A phenylalanine sits at the end of a helix, just before a short loop, on the surface we are looking at today. It belongs to our target, 4-carboxymuconolactone decarboxylase from Actinomycetes, and our binder is a nanobody. Every statement about binding here is inferred from computed structures, with nothing measured.

Here is the target: MKTFSGYEMSTRAAAGREVYARNFGVDAAEVERIMTEHAGAAFTREAYEAAGGPGWQSPALTDRERSIAVISALVALNVTDGRLSTYLALARRTGIDEEGLTALMILLSAYLGQPYTSLAMEAVRRTAGLDVGSSTGSAAN

And here is the starting nanobody: QVQLVESGGALVQPGGSLRLSCAASGFLSNVLSSRWYRQAPGKEREWVAGMISFFGASSYEDSVKGRFTISRDDARNTVYLQMNSLKPEDTAVYYCNVNGTGDYWGQGTQVTVSS

The two are predicted to dock like this:
Amino acid sequence: MKTFSGYEMSTRAAAGREVYARNFGVDAAEVERIMTEHAGAAFTREAYEAAGGPGWQSPALTDRERSIAVISALVALNVTDGRLSTYLALARRTGIDEEGLTALMILLSAYLGQPYTSLAMEAVRRTAGLDVGSSTGSAAN
Amino acid sequence: QVQLVESGGALVQPGGSLRLSCAASGFLSNVLSSRWYRQAPGKEREWVAGMISFFGASSYEDSVKGRFTISRDDARNTVYLQMNSLKPEDTAVYYCNVNGTGDYWGQGTQVTVSS
Repeated sequence: MKTFSGYEMSTRAAAGREVYARNFGVDAAEVERIMTEHAGAAFTREAYEAAGGPGWQSPALTDRERSIAVISALVALNVTDGRLSTYLALARRTGIDEEGLTALMILLSAYLGQPYTSLAMEAVRRTAGLDVGSSTGSAAN
Repeated sequence: QVQLVESGGALVQPGGSLRLSCAASGFLSNVLSSRWYRQAPGKEREWVAGMISFFGASSYEDSVKGRFTISRDDARNTVYLQMNSLKPEDTAVYYCNVNGTGDYWGQGTQVTVSS
């Protein structure tokens, strides 16, 4: 696969690519390949510029606070696939435990209603770690 | 704590196939990415294939695209690499990586493609 070696990336875009690489748990070359394949080069470049800007770079917020904000937005839009799972993982890495994620969904239910937030809560339980007794898969039997 | 153990490496003739397995201890449900790397003697470790939870999709290094397939069986906590149409240049130690609750690596499994 040809990289962007013939195209110089701005400092802001390079910082944004590192945000995506970190958040996806891969290196920069991997994230470049996967994002370009799925969203195209033009959209990916703009996504890097946005992630390289104050939203992810400003010291006024922590990554913990950013994860809460992004999760809340995804839940409000009824996005419960791997996009939500990714930011749930980021939240856990910043130290938000299962009680905290549950409290977040309860808080959001007052504003979004329980049908939307129960879908997000299913994702929280499905993506729980190796303490496994909380996995949503066990409920099917 | 999660431990990864690769298996399935073997000596195989050019054009042959192998399936590598990477089994994780415990239940690893919060996975951001699963990846395979390889390292030939005297060379640096290189990325071969990966899956990212965000898109629910796979990506491959150009020289293996169409020949190798990464997959994951959540029920078995196992990541696979199906390797078809093997070539001598695929000879390497193959390493599994899973990034989830932490960043975990296996010990490697040797693949040798030789006539």

Numbering runs sequentially along each chain, without an antibody scheme. That phenylalanine is target Phe24, and binder Leu32, Ile52, Phe54 and Phe55 gather around it. Each round mutates the best design so far, which we call the baseline.

## Round 1: Ser59Ile

Predicted affinity following Ser59Ile turns out about unchanged. In CDR2, the serine hydrogen-bonds to target Glu37. Isoleucine cannot, though it stays against target Ile34 and reaches Glu30. Binder Lys65 also loses its salt bridge to Glu37, so added packing may simply offset lost polar contacts. We keep serine.

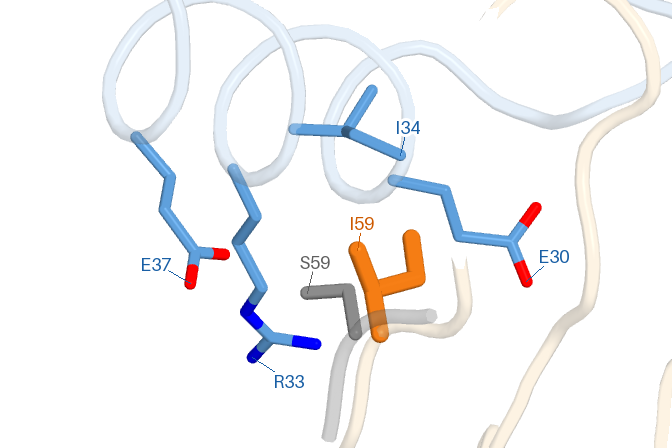
Ser59Ile is shown with the old side chain gray, the new one orange, and target Glu30, Ile34 and Glu37 blue. Only one of the repeated predictions is pictured each time, with dashes for its possible hydrogen bonds; only those that persist from model to model count as bonds in the text.

## Round 2: Leu28Val/Asn30Ser/Arg35Tyr

With Leu28Val/Asn30Ser/Arg35Tyr in CDR1, binding would probably be badly compromised. Tyrosine cannot replace the arginine's salt bridge to target Glu30, and the hydrogen bond to the target's Gly25 backbone goes too. Serine drops the asparagine's bond to target Arg92, valine adds little, and the pose shifts. The lost charge pairing is a plausible cause, though it is not tested alone.

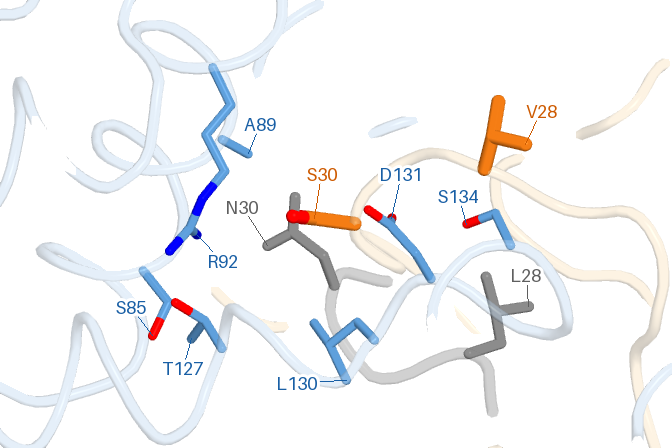
Asn30Ser and Leu28Val appear with target Ala89, Arg92 and Asp131.

## Round 3: Asn30Leu/Arg35Pro/Ile52Phe

Bearing Asn30Leu/Arg35Pro/Ile52Phe, the nanobody is predicted to bind far less strongly. Again it moves, and positions 30 and 35 lose their polar contacts. In CDR2, the larger Phe52 keeps target Ile34 but leaves Phe24 and Val26. Proline may also distort the binder's backbone. The starting design remains our baseline.

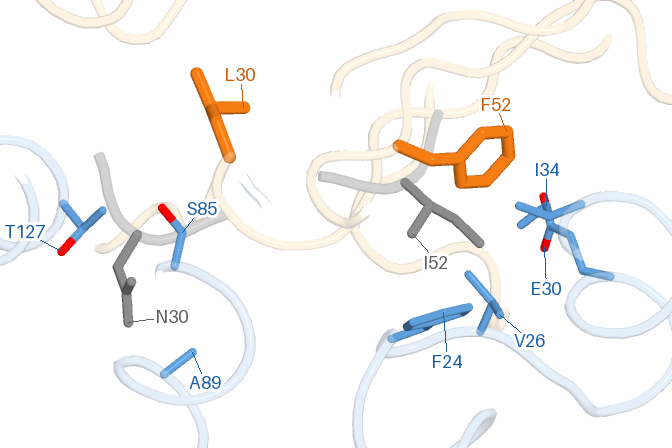
Ile52Phe and Asn30Leu appear with target Phe24, Val26, Ile34 and Ala89.

## Round 4: Ile52Val/Phe54Tyr

Under Ile52Val/Phe54Tyr, the modelled interface becomes stronger. The smaller valine gives up target Val26 but holds Phe24 and Ile34. Tyr54 keeps the old ring's contacts, adds target Tyr87, and hydrogen-bonds through its backbone to target Arg83 and Thr86. Perhaps CDR2 settles more snugly, but we cannot divide the credit. Both mutations enter the baseline.

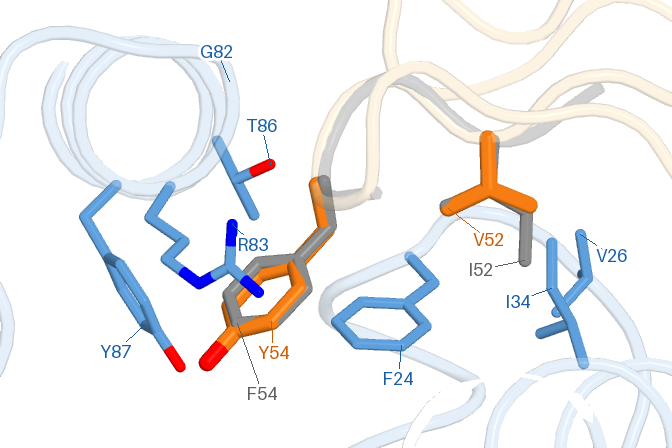
Phe54Tyr and Ile52Val are drawn with target Phe24, Ile34, Arg83, Thr86 and Tyr87.

## Round 5: Ser53Val

The predicted grip of the Ser53Val variant tightens. This CDR2 serine only grazes target Gly82, Arg83 and Thr86, whereas valine rests against Ser85, suggesting that its branched side chain fits this helix better. Elsewhere some contacts lapse, while binder Asn30 and Asn99 gain hydrogen bonds to target Arg93. We carry Val53 forward.

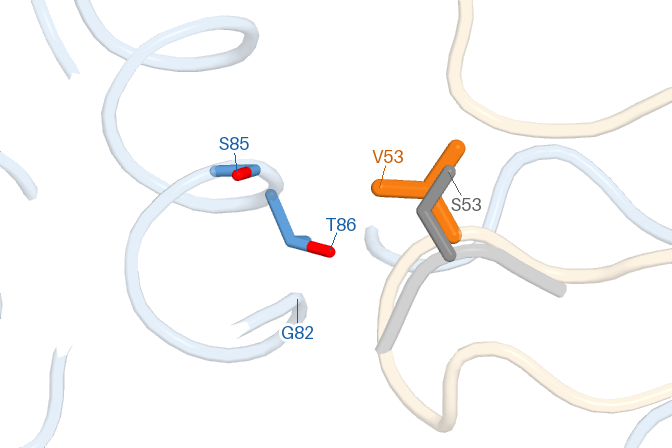
Ser53Val is drawn beside target Gly82, Ser85 and Thr86.

## Round 6: Leu28Ser/Val53Arg/Tyr54Met

Computed affinity following Leu28Ser/Val53Arg/Tyr54Met turns out much lower. The contacts hardly explain so large a drop: position 28 stays marginal, arginine still meets target Ser85, and methionine keeps the tyrosine's neighbours, losing only its backbone bond to target Arg83. A missing ring, or a new positive charge near Arg83, might be costly. The baseline stands.

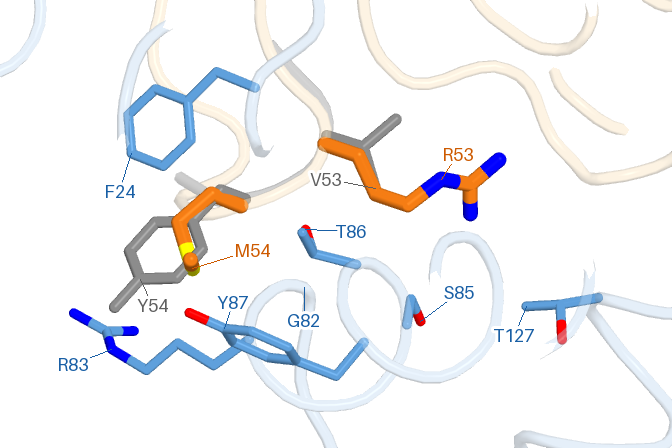
Tyr54Met and Val53Arg appear with target Phe24, Arg83, Ser85 and Tyr87.

## Round 7: Leu32Trp/Gly50Tyr/Gly100Tyr

If we make Leu32Trp/Gly50Tyr/Gly100Tyr, enlarging a residue in each CDR, binding is expected to suffer severely. Leu32 nestles among target Phe24, Gly25, Thr86 and Arg93, while tryptophan finds no lasting contact. Tyr50 reaches target Arg33, but Tyr100 loses the glycine's backbone bond to Arg93. The nanobody shifts, which suggests crowding, and we keep none of these.

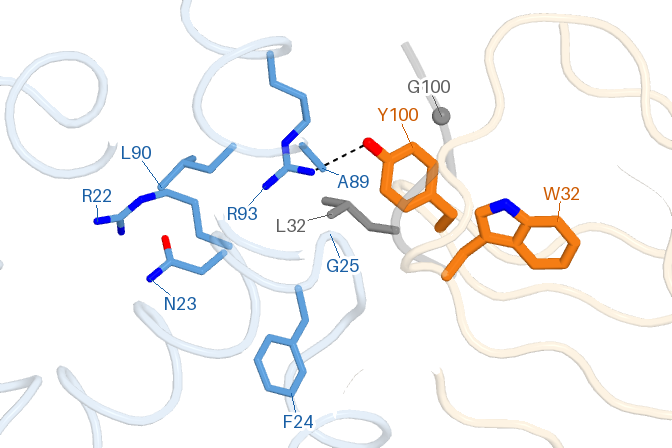
Leu32Trp and Gly100Tyr are shown with target Phe24, Gly25 and Arg93.

## Round 8: Leu32Phe/Gly100Leu

Carrying Leu32Phe/Gly100Leu, the nanobody binds much less strongly in the prediction. Phenylalanine picks up target Asn23, Ala89 and Leu90 but leaves Phe24 and Gly25, and position 100 again loses its bond to target Arg93. Extra bulk seems unwelcome at one or both positions, so the baseline stays.

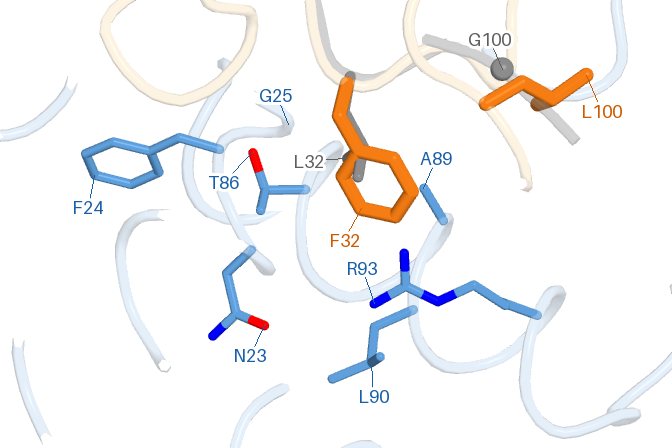
Leu32Phe and Gly100Leu are shown with target Asn23, Phe24, Leu90 and Arg93.

## Round 9: Phe27Thr/Asn30Tyr/Thr101Leu

Under Phe27Thr/Asn30Tyr/Thr101Leu, the interface is predicted to become stronger. Tyr30 retains target Ala89 and Arg92 and extends to the target's Leu88, Leu101 and Ala128. It also hydrogen-bonds to target Glu98 and, backbone to backbone, to Thr127. A ring with a polar tip seems well suited to this partly greasy, partly charged patch.

Position 27 trades target Leu130 and Asp131 for Gly129. In CDR3, the binder's own Leu101 lies against target Arg92, where threonine only brushed Arg93. Tyr30 changes the contacts most, but the gain belongs to the set, and all three join the baseline.

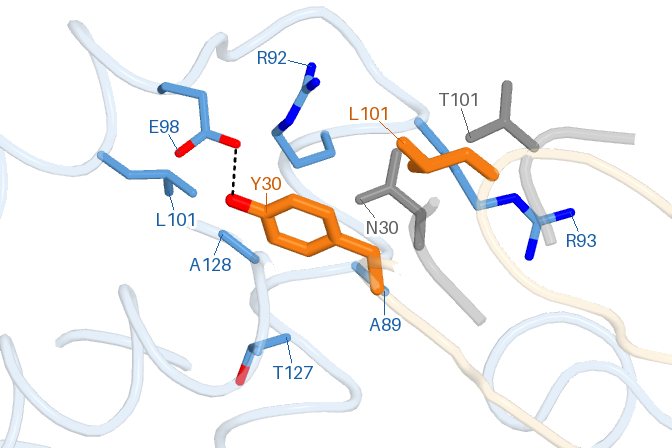
Asn30Tyr and Thr101Leu appear with target Ala89, Arg92, Glu98 and Thr127.

## Round 10: Ser33Ile/Arg35His/Tyr54Glu

The modelled grip of Ser33Ile/Arg35His/Tyr54Glu loosens drastically. No reliable pose emerges, so we can reason only from the baseline, which we keep. There, Ser33 and Arg35 bond to the target's Gly25 backbone, Arg35 pairs with target Glu30, and Tyr54 meets target Phe24. Isoleucine lacks a hydroxyl, histidine is shorter and mostly neutral, and glutamate puts charge in place of a ring. Any of these could hurt.

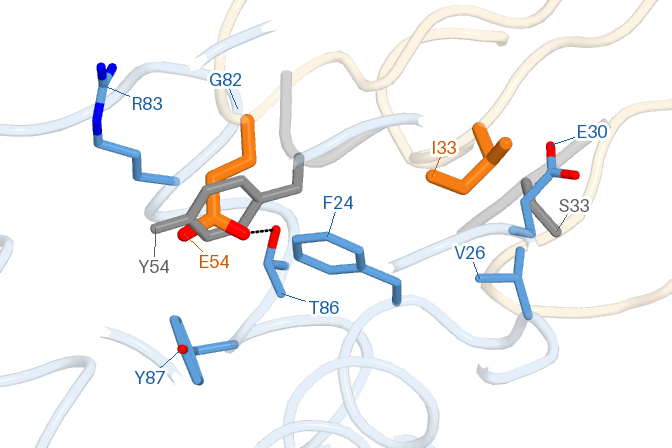
Tyr54Glu and Ser33Ile are drawn with target Phe24, Val26, Arg83 and Tyr87.

## Round 11: Tyr54Phe

Predicted affinity after Tyr54Phe is essentially unchanged. Phenylalanine touches the same target residues and keeps the backbone bond to Thr86. The hydroxyl therefore looks dispensable here, a reason not to credit it for round 4. Tyrosine stays in the baseline.

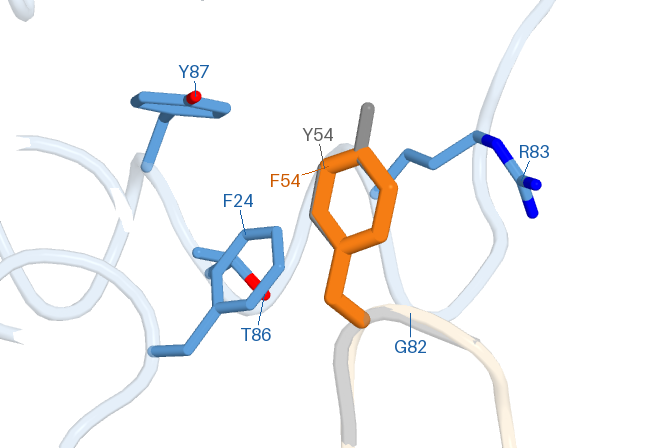
Tyr54Phe is shown among target Phe24, Arg83, Thr86 and Tyr87.

## Round 12: Leu101Arg

With Leu101Arg in the binder, binding would probably be compromised. Leucine leans on target Arg92, whereas arginine only skims Arg92 and Arg93, plausibly because like charges repel. The pose moves and CDR1 loses contacts with target Leu88, Ala128 and Gly129. We keep leucine.

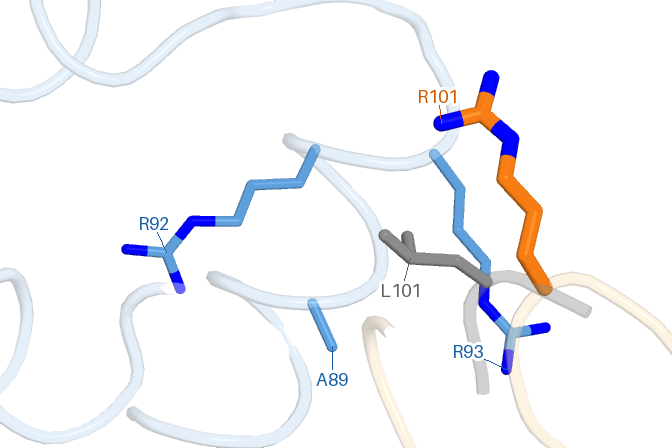
Binder Leu101Arg appears beside target Ala89, Arg92 and Arg93.

## Round 13: Phe55Arg

Bearing Phe55Arg, the nanobody is expected to bind far less strongly. This CDR2 phenylalanine sits among target Phe24, Ile34, Met35 and His38, a largely nonpolar setting that probably cannot accommodate a charge. The variant cannot be placed with confidence, so its contacts are unknown. Phe55 stays.

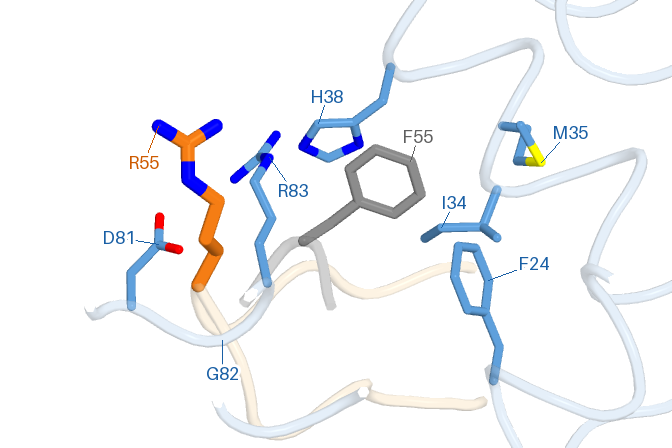
Phe55Arg, laid onto the baseline's pose, is shown with target Phe24, Ile34, Met35 and His38.

## Round 14: Tyr30Ile/Asn99Gly/Leu101Lys

Under Tyr30Ile/Asn99Gly/Leu101Lys, the computed interface becomes much weaker. The tyrosine's whole network dwindles to a glancing contact with target Thr127. In CDR3, glycine scarcely reaches the asparagine's partner, target Gly25, and lysine gives up the leucine's packing against Arg92. The pose shifts, and any of these losses may contribute. The baseline holds.

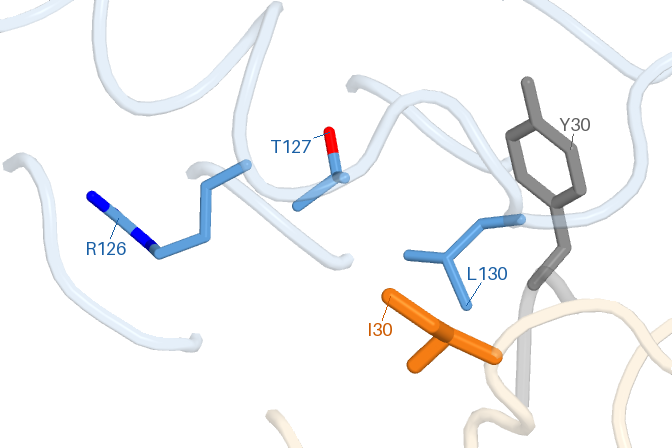
Tyr30Ile is shown with target Arg126, Thr127 and Leu130, the old binder laid onto the new pose.

## Round 15: Leu32Val

The predicted grip of the Leu32Val variant neither tightens nor loosens appreciably. Valine keeps target Phe24 while letting go of Gly25, Thr86 and Ala89. Perhaps Phe24 is the contact that matters, or new contacts from binder Ser29 and Ser59 compensate. We retain leucine.

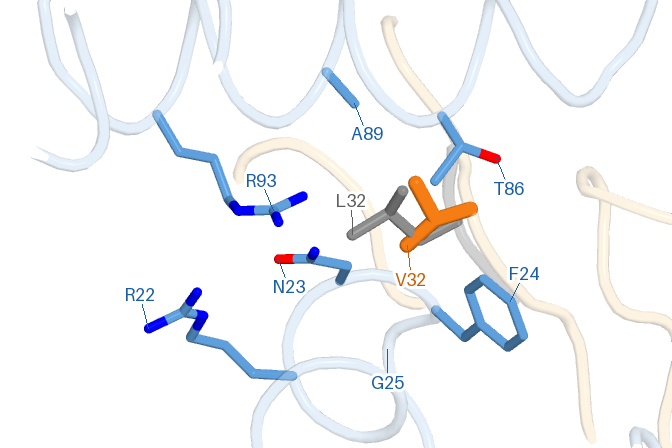
Leu32Val appears with target Phe24, Gly25, Thr86 and Ala89.

## The design and its target

The best design comes from round 9 and carries Phe27Thr/Asn30Tyr/Ile52Val/Ser53Val/Phe54Tyr/Thr101Leu. It is predicted to bind far better than the start, with a confidently modelled interface.

Here is its sequence: QVQLVESGGALVQPGGSLRLSCAASGTLSYVLSSRWYRQAPGKEREWVAGMVVYFGASSYEDSVKGRFTISRDDARNTVYLQMNSLKPEDTAVYYCNVNGLGDYWGQGTQVTVSS

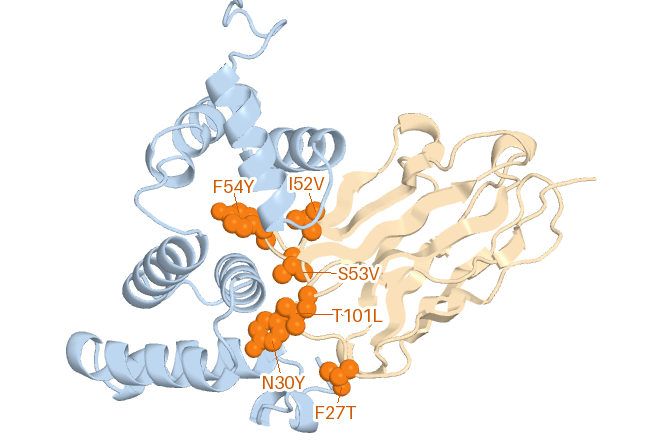
The whole final complex shows the target in pale blue, the binder in pale orange, and side chains that differ from the start as orange spheres.

So what does this target want? Around its Phe24, the predictions favor a nonpolar cluster from the binder: phenylalanine at 55, tyrosine or phenylalanine at 54, and modest aliphatic side chains at 32 and 52, with valine nearby at 53. Beside that cluster, they favor keeping Ser33 and Arg35 to bond with the target's Gly25 backbone, the arginine also pairing with Glu30. Toward target Arg92, they favor tyrosine at 30, glycine at 100 and leucine at 101.

The evidence for binder positions 30, 33, 35, 52 and 100 comes only from combined mutations, as does the warning against large rings at 32, so hold those lessons more loosely. The clearest thing to avoid, in these predictions, is trading nonpolar packing for a positively charged arginine, at binder position 101 and above all at 55.